The target was the protein component of ribonuclease P from Sutterella: MSGDGKKTRHTFPRRLRLIKTADFGVVVRTRNEHTFRSDAVFFSAQCMRRPEAPGELRFGVTVGKKNAKRAVDRALVKRILRESARMQAPALLTMLGQRGLGLDVSLRLKTPLAQAGDRTAVRALKRALRADADKLMGEICRRVRKTPAAAPKAEADNVPS

The starting design was a 63-residue minibinder: GKYSKITAQISLKYKDGKLIVIVFFENDNGDDDFEFFRFKMFVVSNLEELLEVLEMAKEEVKQ

Computed backbone of the complex, before any changes:
Amino acid sequence: MSGDGKKTRHTFPRRLRLIKTADFGVVVRTRNEHTFRSDAVFFSAQCMRRPEAPGELRFGVTVGKKNAKRAVDRALVKRILRESARMQAPALLTMLGQRGLGLDVSLRLKTPLAQAGDRTAVRALKRALRADADKLMGEICRRVRKTPAAAPKAEADNVPS
Amino acid sequence: GKYSKITAQISLKYKDGKLIVIVFFENDNGDDDFEFFRFKMFVVSNLEELLEVLEMAKEEVKQ
Repeated sequence: MSGDGKKTRHTFPRRLRLIKTADFGVVVRTRNEHTFRSDAVFFSAQCMRRPEAPGELRFGVTVGKKNAKRAVDRALVKRILRESARMQAPALLTMLGQRGLGLDVSLRLKTPLAQAGDRTAVRALKRALRADADKLMGEICRRVRKTPAAAPKAEADNVPS
Repeated sequence: GKYSKITAQISLKYKDGKLIVIVFFENDNGDDDFEFFRFKMFVVSNLEELLEVLEMAKEEVKQ
């Protein structure tokens, strides 16, 4: 029987964090024909189409303390964005597959959350945040749909048969 | 544990005579300001192909 699970195989905790940070730093900083930005009231998205990574759909979500002071509020926002992304993922993945593309999406909360002093105000805030997330995801979906499927086939470039 | 780990959730949908498999990977690392997650989609035609997707998901969630 194994008494504990701590092993040198803990590679995913730190390597995955570093990989994600590097990946999404590039998305935020890059401006070229593959990038686009969408904005809503609370959220913004900086996106990068990735012809080299077809069928991959990756999200990085940033919720800063200046816009959501309490950890519970930051967790709420992350959960809302994650669930909105899960709702749109099938449509996005289908369109990306049809175009031979991957997509990296950097999402962030850009507006300070209003103070919510009671349960009614919290519920209204949650509804507004989810509606905003869904609107932003819909805009991302429409931008991907309008992308021409002009990426070169990798088969021609580097795979002898 | 309390350290970062990857989890995978699998959704199945049958459409047009094909099984569509969406795998949702998410990192539960406790990072307060940042979260990373990703999706992959597969269209499978039989059990063997489904099992290959499940094995891939298993490899992705381990070290």

At the site, the binder's third strand ran alongside a target strand, pairing backbones with target Leu57, Phe59 and Val61. Beside that strand lay a positively charged stretch of the target, carrying Arg74, Lys78, Arg82 and Arg86. The structures and binding effects here were all model predictions, and experiments might show something different. Every replacement was made in the binder, each time on the best design so far.

## Design 1

Histidine in place of Asn29, leucine in place of Phe36 and isoleucine in place of Val61 brought a predicted decline in binding. Only position 36, on the pairing strand, had steady target contact. Leucine kept target Phe24 but traded Arg58 for Ile19, and the binder shifted. That exchange did not clearly explain the decline.

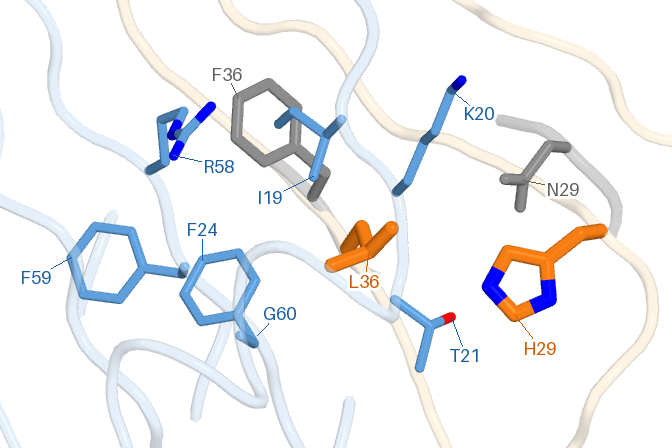
Leucine in place of Phe36 and histidine in place of Asn29, with old side chains gray, new ones orange and target residues, including Ile19, Phe24 and Arg58, blue. Each close-up shows one of several predicted models, with close polar atoms joined by dashes; the text follows the consensus of the predictions, so the two can differ.

## Design 2

With lysine in place of Asn29, arginine in place of Glu35 and alanine in place of Phe37, the binder was predicted to bind far more loosely. Position 29 stayed clear of the target. Arginine turned a salt bridge with target Arg82 into a meeting of like charges and lost the backbone bond to target Val61. Alanine gave up packing against target Phe59, Val61, Arg82 and Ala85. Either strand replacement could have been costly.

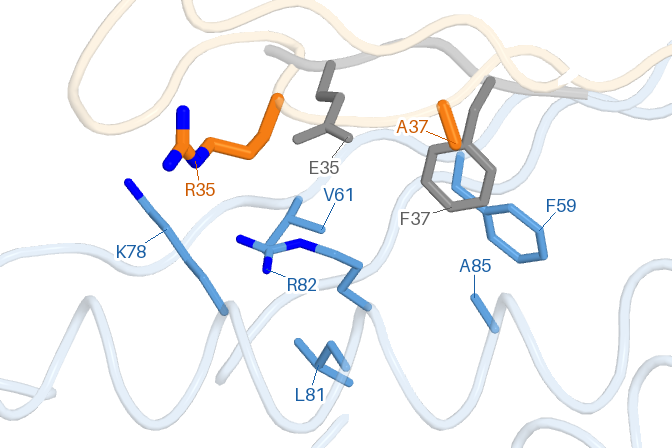
Alanine in place of Phe37 and arginine in place of Glu35, with target Phe59, Val61, Lys78 and Arg82.

## Design 3

Under leucine in place of Ser4 and glutamate in place of Asp32, both in loops, predicted binding was essentially unaffected. Glutamate preserved the salt bridge to target Arg74 and the backbone bond to Lys78. Leucine found target Leu16 and Arg17, without evident benefit, and the starting design stayed.

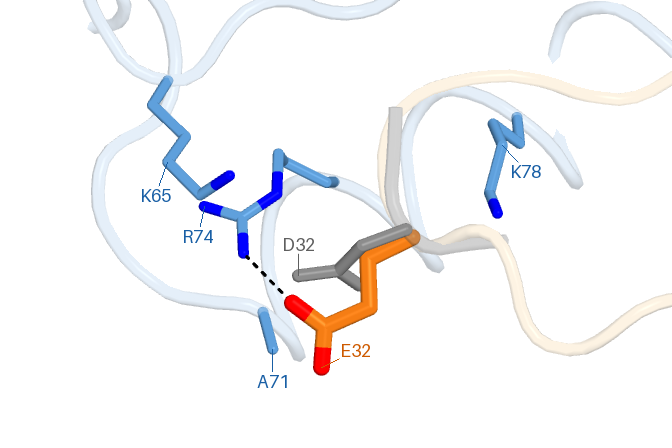
Glutamate in place of Asp32, with target Arg74 and Lys78.

## Design 4

Binding-wise, the design with leucine in place of Phe24 and phenylalanine in place of Asp33 was modelled as about unchanged. On the second strand, leucine kept target Arg82 but lost Arg86. The new loop ring added packing against target Lys65 and Arg74. Gain and loss may have cancelled, and neither replacement was kept.

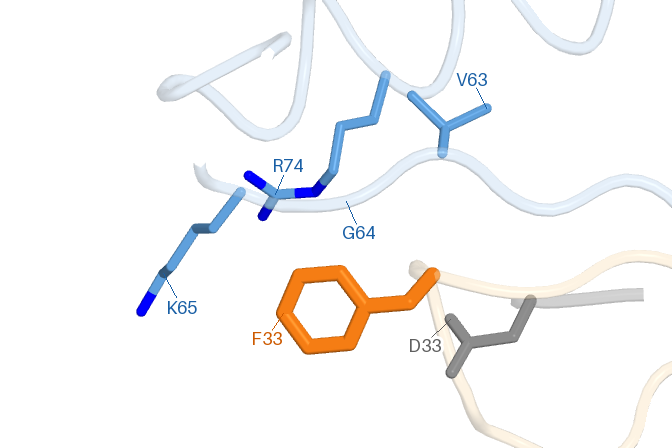
Phenylalanine in place of Asp33, with target Val63, Lys65 and Arg74.

## Design 5

Isoleucine in place of Lys5, leucine in place of Phe36 and leucine in place of Lys40 made for a worse predicted binder. Position 5 had no steady contact, and Leu36 again exchanged target Arg58 for Ile19. Leu40 reached target Leu16 and Glu56, but the binder moved and its Glu35 stopped packing against target Lys78. No single cause stood out.

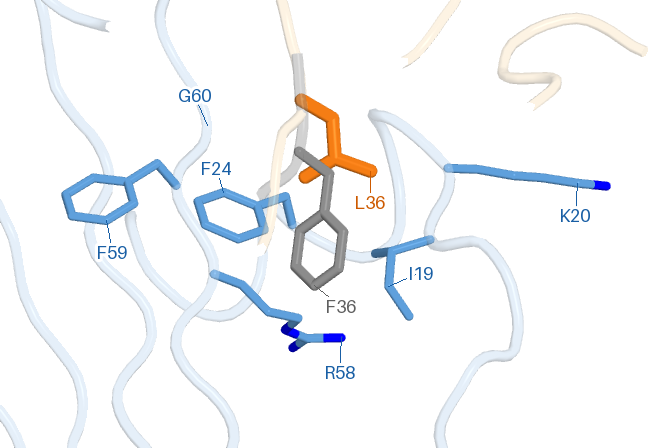
Leucine in place of Phe36, with target Ile19, Phe24 and Arg58.

## Design 6

When serine in place of Phe24 and leucine in place of Glu26 were introduced, computed binding weakened. The ring had lain against target Arg82 and Arg86, whereas little serine only grazed Arg86. Leucine exchanged a salt bridge with target Arg82 for packing. The second strand had thus given up both surface and charge.

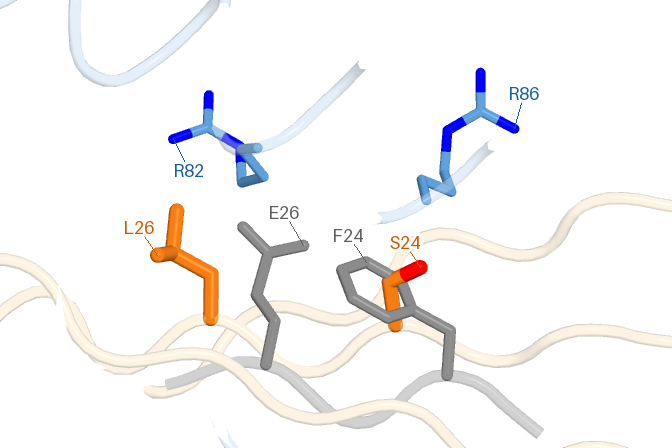
Serine in place of Phe24 and leucine in place of Glu26, with target Arg82 and Arg86.

## Design 7

Leucine in place of Glu26 and glutamate in place of Asp33 brought a predicted improvement in binding. Leucine again packed against target Arg82, whose long side chain offers nonpolar surface as well as charge. The longer glutamate kept the backbone bond to target Val63, added packing against Gly64 and Lys65, and hydrogen-bonded to the Lys65 backbone.

Both replacements were carried forward in the new best design so far. Since Leu26 was tolerated here, Ser24 became the likelier cause of the previous decline.

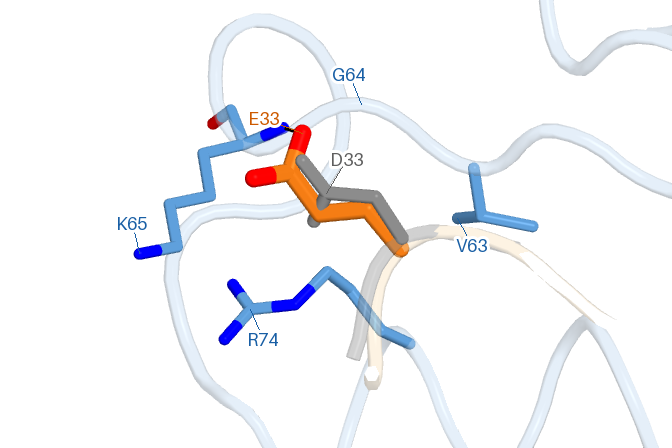
Glutamate in place of Asp33, with target Val63, Gly64 and Lys65.

## Design 8

With leucine in place of Phe24, tyrosine in place of Leu26 and glutamine in place of Glu60, the binder was expected to bind more loosely. Leu24 lost target Arg86 and scarcely reached Arg82, against which tyrosine still packed. Glutamine, on the binder's helix, gained hydrogen bonds to the backbone of target Arg14 and Leu16, apparently too little to compensate.

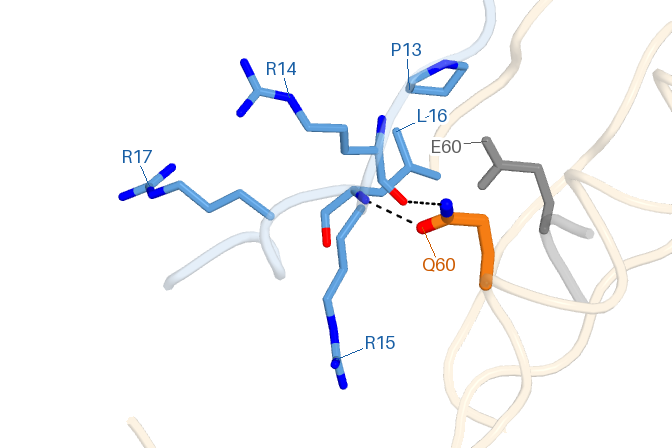
Glutamine in place of Glu60, with target Arg14, Arg15 and Leu16.

## Design 9

Under tyrosine in place of Phe36 and lysine in place of Glu52, predicted binding stayed about the same. Tyrosine kept target Ile19 and Lys20, lost Phe24, and hydrogen-bonded to Thr21 where phenylalanine had packed. Position 52 remained away from the target. It looked like an even trade, and was not adopted.

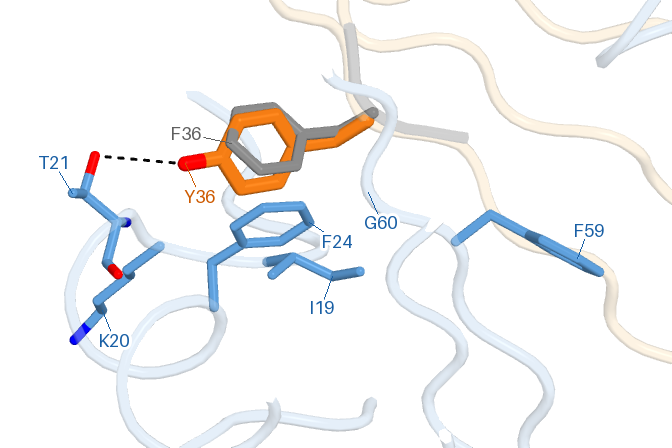
Tyrosine in place of Phe36, with target Ile19, Lys20, Thr21 and Phe24.

## Design 10

The design with lysine in place of Glu35, methionine in place of Phe36 and glutamate in place of Lys40 was severely impaired in predicted binding. Lys35 lost the salt bridge to target Arg82 and sat near positive Lys78, while Glu40 sat near negative target Glu56. Methionine let go of target Thr21 and Phe24. Charge repulsion along the strand was a plausible explanation.

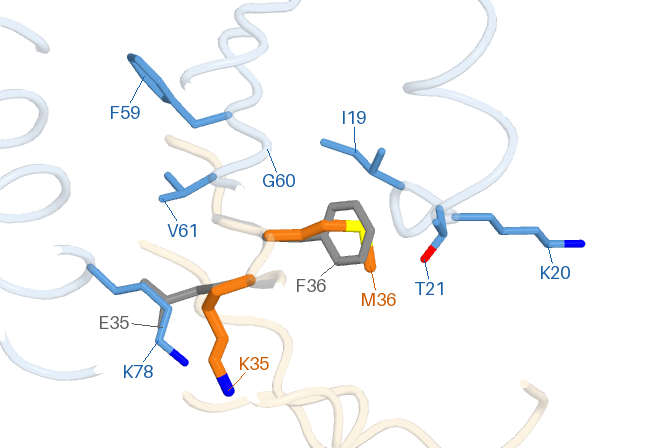
Methionine in place of Phe36 and lysine in place of Glu35, with target Ile19, Lys20 and Lys78.

## Design 11

Aspartate in place of Leu26, phenylalanine in place of Glu35 and glutamate in place of Lys40 made for a worse binder in the model. Phe35 packed against target Val61 and Lys78 but could not form a salt bridge with Arg82. Asp26 supplied one instead, and Glu40 touched target Phe12. Relocating the acid had not preserved predicted binding, at least in this combination.

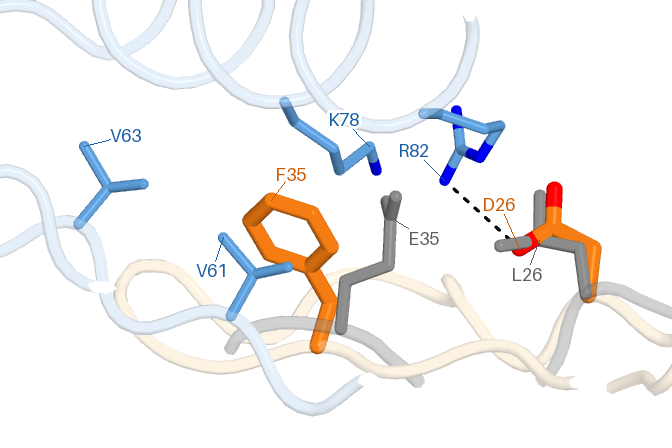
Phenylalanine in place of Glu35 and aspartate in place of Leu26, with target Val61, Lys78 and Arg82.

## Design 12

When asparagine in place of Glu33, valine in place of Phe37 and glutamate in place of Lys40 went in, predicted binding weakened sharply. The binder could not be placed reliably, so its new contacts were unknown. Valine, like alanine earlier, may have been too small to cover target Phe59, Val61 and Ala85, though the other replacements could have contributed.

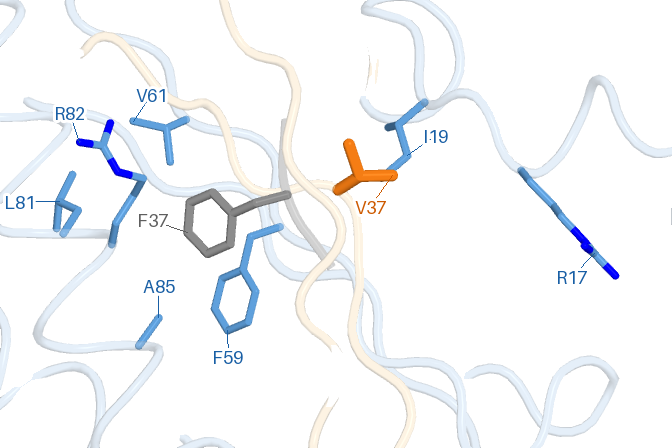
Valine in place of Phe37, laid onto the earlier design's pose, with target Phe59, Val61, Arg82 and Ala85.

## Design 13

Tryptophan in place of Phe36, tyrosine in place of Phe39 and leucine in place of Gln63 brought a decline in predicted binding. Tryptophan retained only target Ile19, and Leu63 lost a faint touch on target Leu18. Tyrosine kept most of the old packing but traded target Ala85 for Leu93. Its hydroxyl may have suited this largely nonpolar patch poorly.

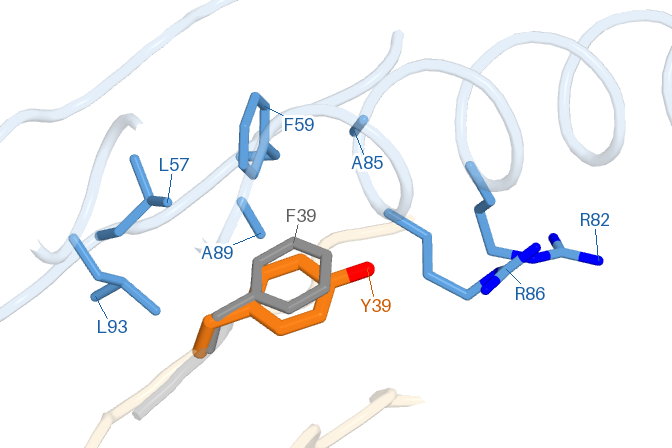
Tyrosine in place of Phe39, with target Leu57, Phe59, Ala85 and Leu93.

## Design 14

With proline in place of Glu35, tyrosine in place of Phe39 and aspartate in place of Glu60, the binder was predicted to bind much more loosely. No trustworthy arrangement emerged. Proline lacks both the acid that met target Arg82 and the backbone NH used in strand pairing, making it the leading suspect.

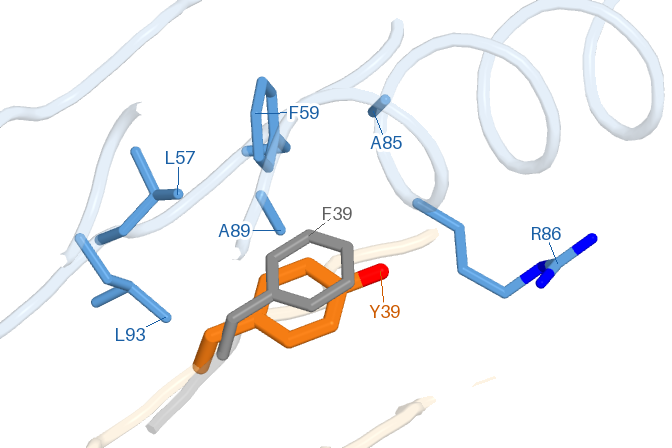
Tyrosine in place of Phe39, with target Leu57, Phe59, Ala85 and Arg86.

## Design 15

Under tyrosine in place of Phe24 and proline in place of Glu60, computed binding was far worse. Tyrosine held target Arg86 but lost Arg82, and the binder shifted. Position 60 had no steady contact before or after, so the contacts hardly explained so large a fall. Proline may have disturbed the binder's helix.

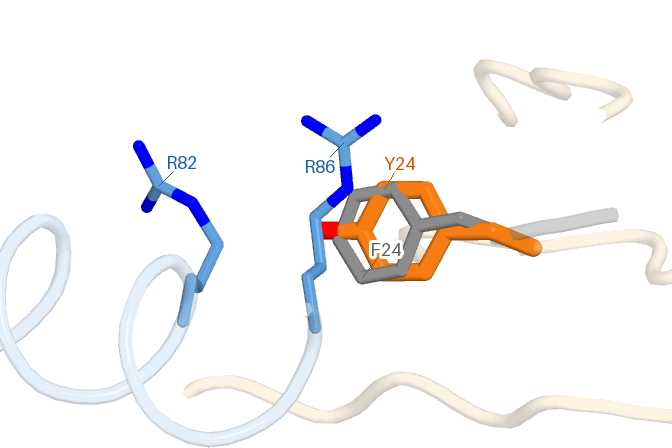
Tyrosine in place of Phe24, with target Arg82 and Arg86.

## Design 16

Binding-wise, the design with asparagine in place of Phe34 and lysine in place of Glu35 was modelled as badly impaired. Asparagine traded packing across target Gly60, Val61 and Thr62 for a hydrogen bond to Thr62. Lysine kept the backbone pairing but lost target Arg82, as did the binder's Leu26. Pairing alone seemed insufficient without supporting side chains.

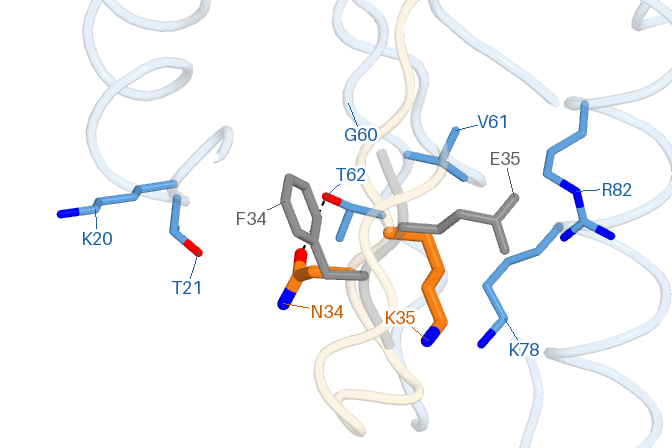
Lysine in place of Glu35 and asparagine in place of Phe34, with target Val61, Thr62, Lys78 and Arg82.

## Design 17

Tyrosine in place of Phe36, glutamate in place of Phe39 and lysine in place of Glu59 made for a poorer predicted binder. Glu39 gained a salt bridge to target Arg86 but surrendered packing against Leu57, Phe59 and Ala85. Tyr36, here touching target Ile19, Phe24 and Arg58, had been tolerated before, and Lys59 made no steady contact. Losing the ring at position 39 was therefore the likeliest cause.

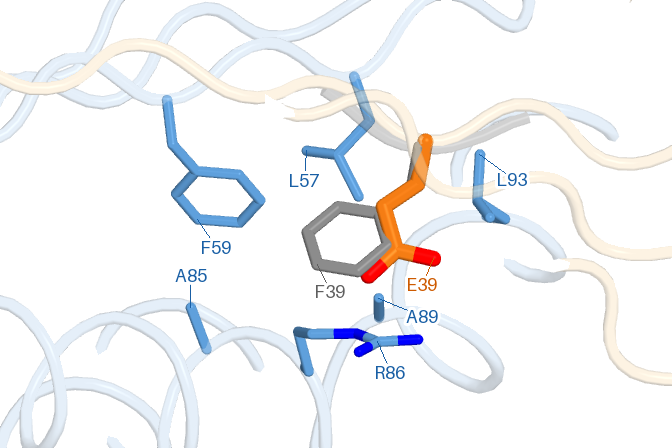
Glutamate in place of Phe39, with target Leu57, Phe59, Ala85 and Arg86.

## Design 18

When proline in place of Asp32, serine in place of Phe36 and arginine in place of Lys40 were introduced, predicted binding improved. Proline gave up the salt bridge to target Arg74, but its backbone bonded to both Arg74 and Lys78. Serine shed nearly all the old ring's packing.

Where lysine had only brushed target Leu93, arginine formed a salt bridge with target Glu56, packed against Leu18 and hydrogen-bonded to the backbone of Arg15, Arg17 and Gly55. Its broad guanidinium group is well suited to such a network. The binder shifted, perhaps given room by serine, and its Arg38 also reached target Glu56. All three replacements were kept, and none could be credited alone.

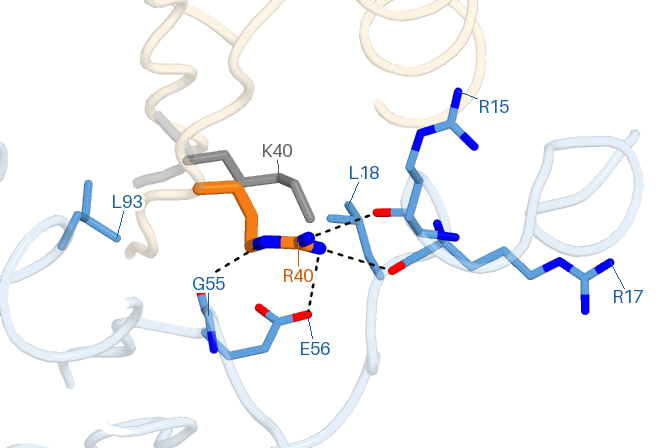
Arginine in place of Lys40, with target Arg15, Arg17, Leu18, Gly55 and Glu56.

## The design and its target

Design 18 was the best overall, with a confidently modelled interface and far better predicted binding than the start. It carried Leu26, Pro32, Glu33, Ser36 and Arg40: GKYSKITAQISLKYKDGKLIVIVFFLNDNGDPEFESFRFRMFVVSNLEELLEVLEMAKEEVKQ

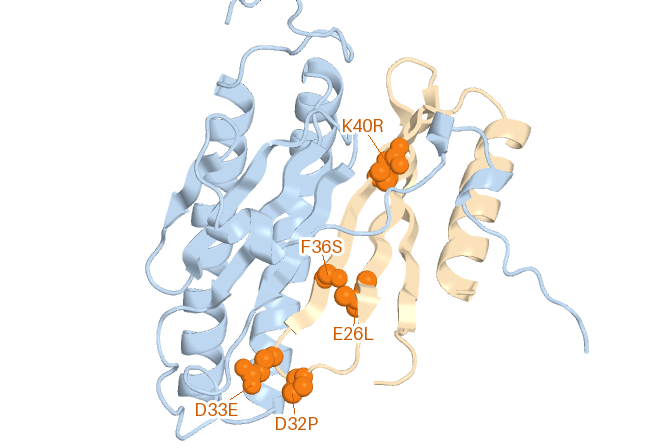
The whole final complex, with the target pale blue, the binder pale orange and side chains that differ from the start as orange spheres.

The predictions favored a binder strand paired with the target's backbone through positions 33, 35, 37 and 39. They favored phenylalanine at binder positions 37 and 39, covering the patch around target Phe59 and Ala85, and glutamate at 35, facing target Lys78 and Arg82. Phe24 and Phe34 added packing worth keeping, although Leu24 was tolerated in one combination.

Around that core, the preferred combination had leucine at 26 against target Arg82, proline at 32, glutamate at 33 reaching target Lys65, and arginine at 40 meeting target Glu56 and nearby backbone. Position 36 did not need a ring in that setting.

Because replacements always came in groups, these preferences remained inferences. The predictions argued against positive charge or proline at binder position 35, smaller side chains at 37, polar groups at 39, an acid at 40 and proline at 60 in the helix.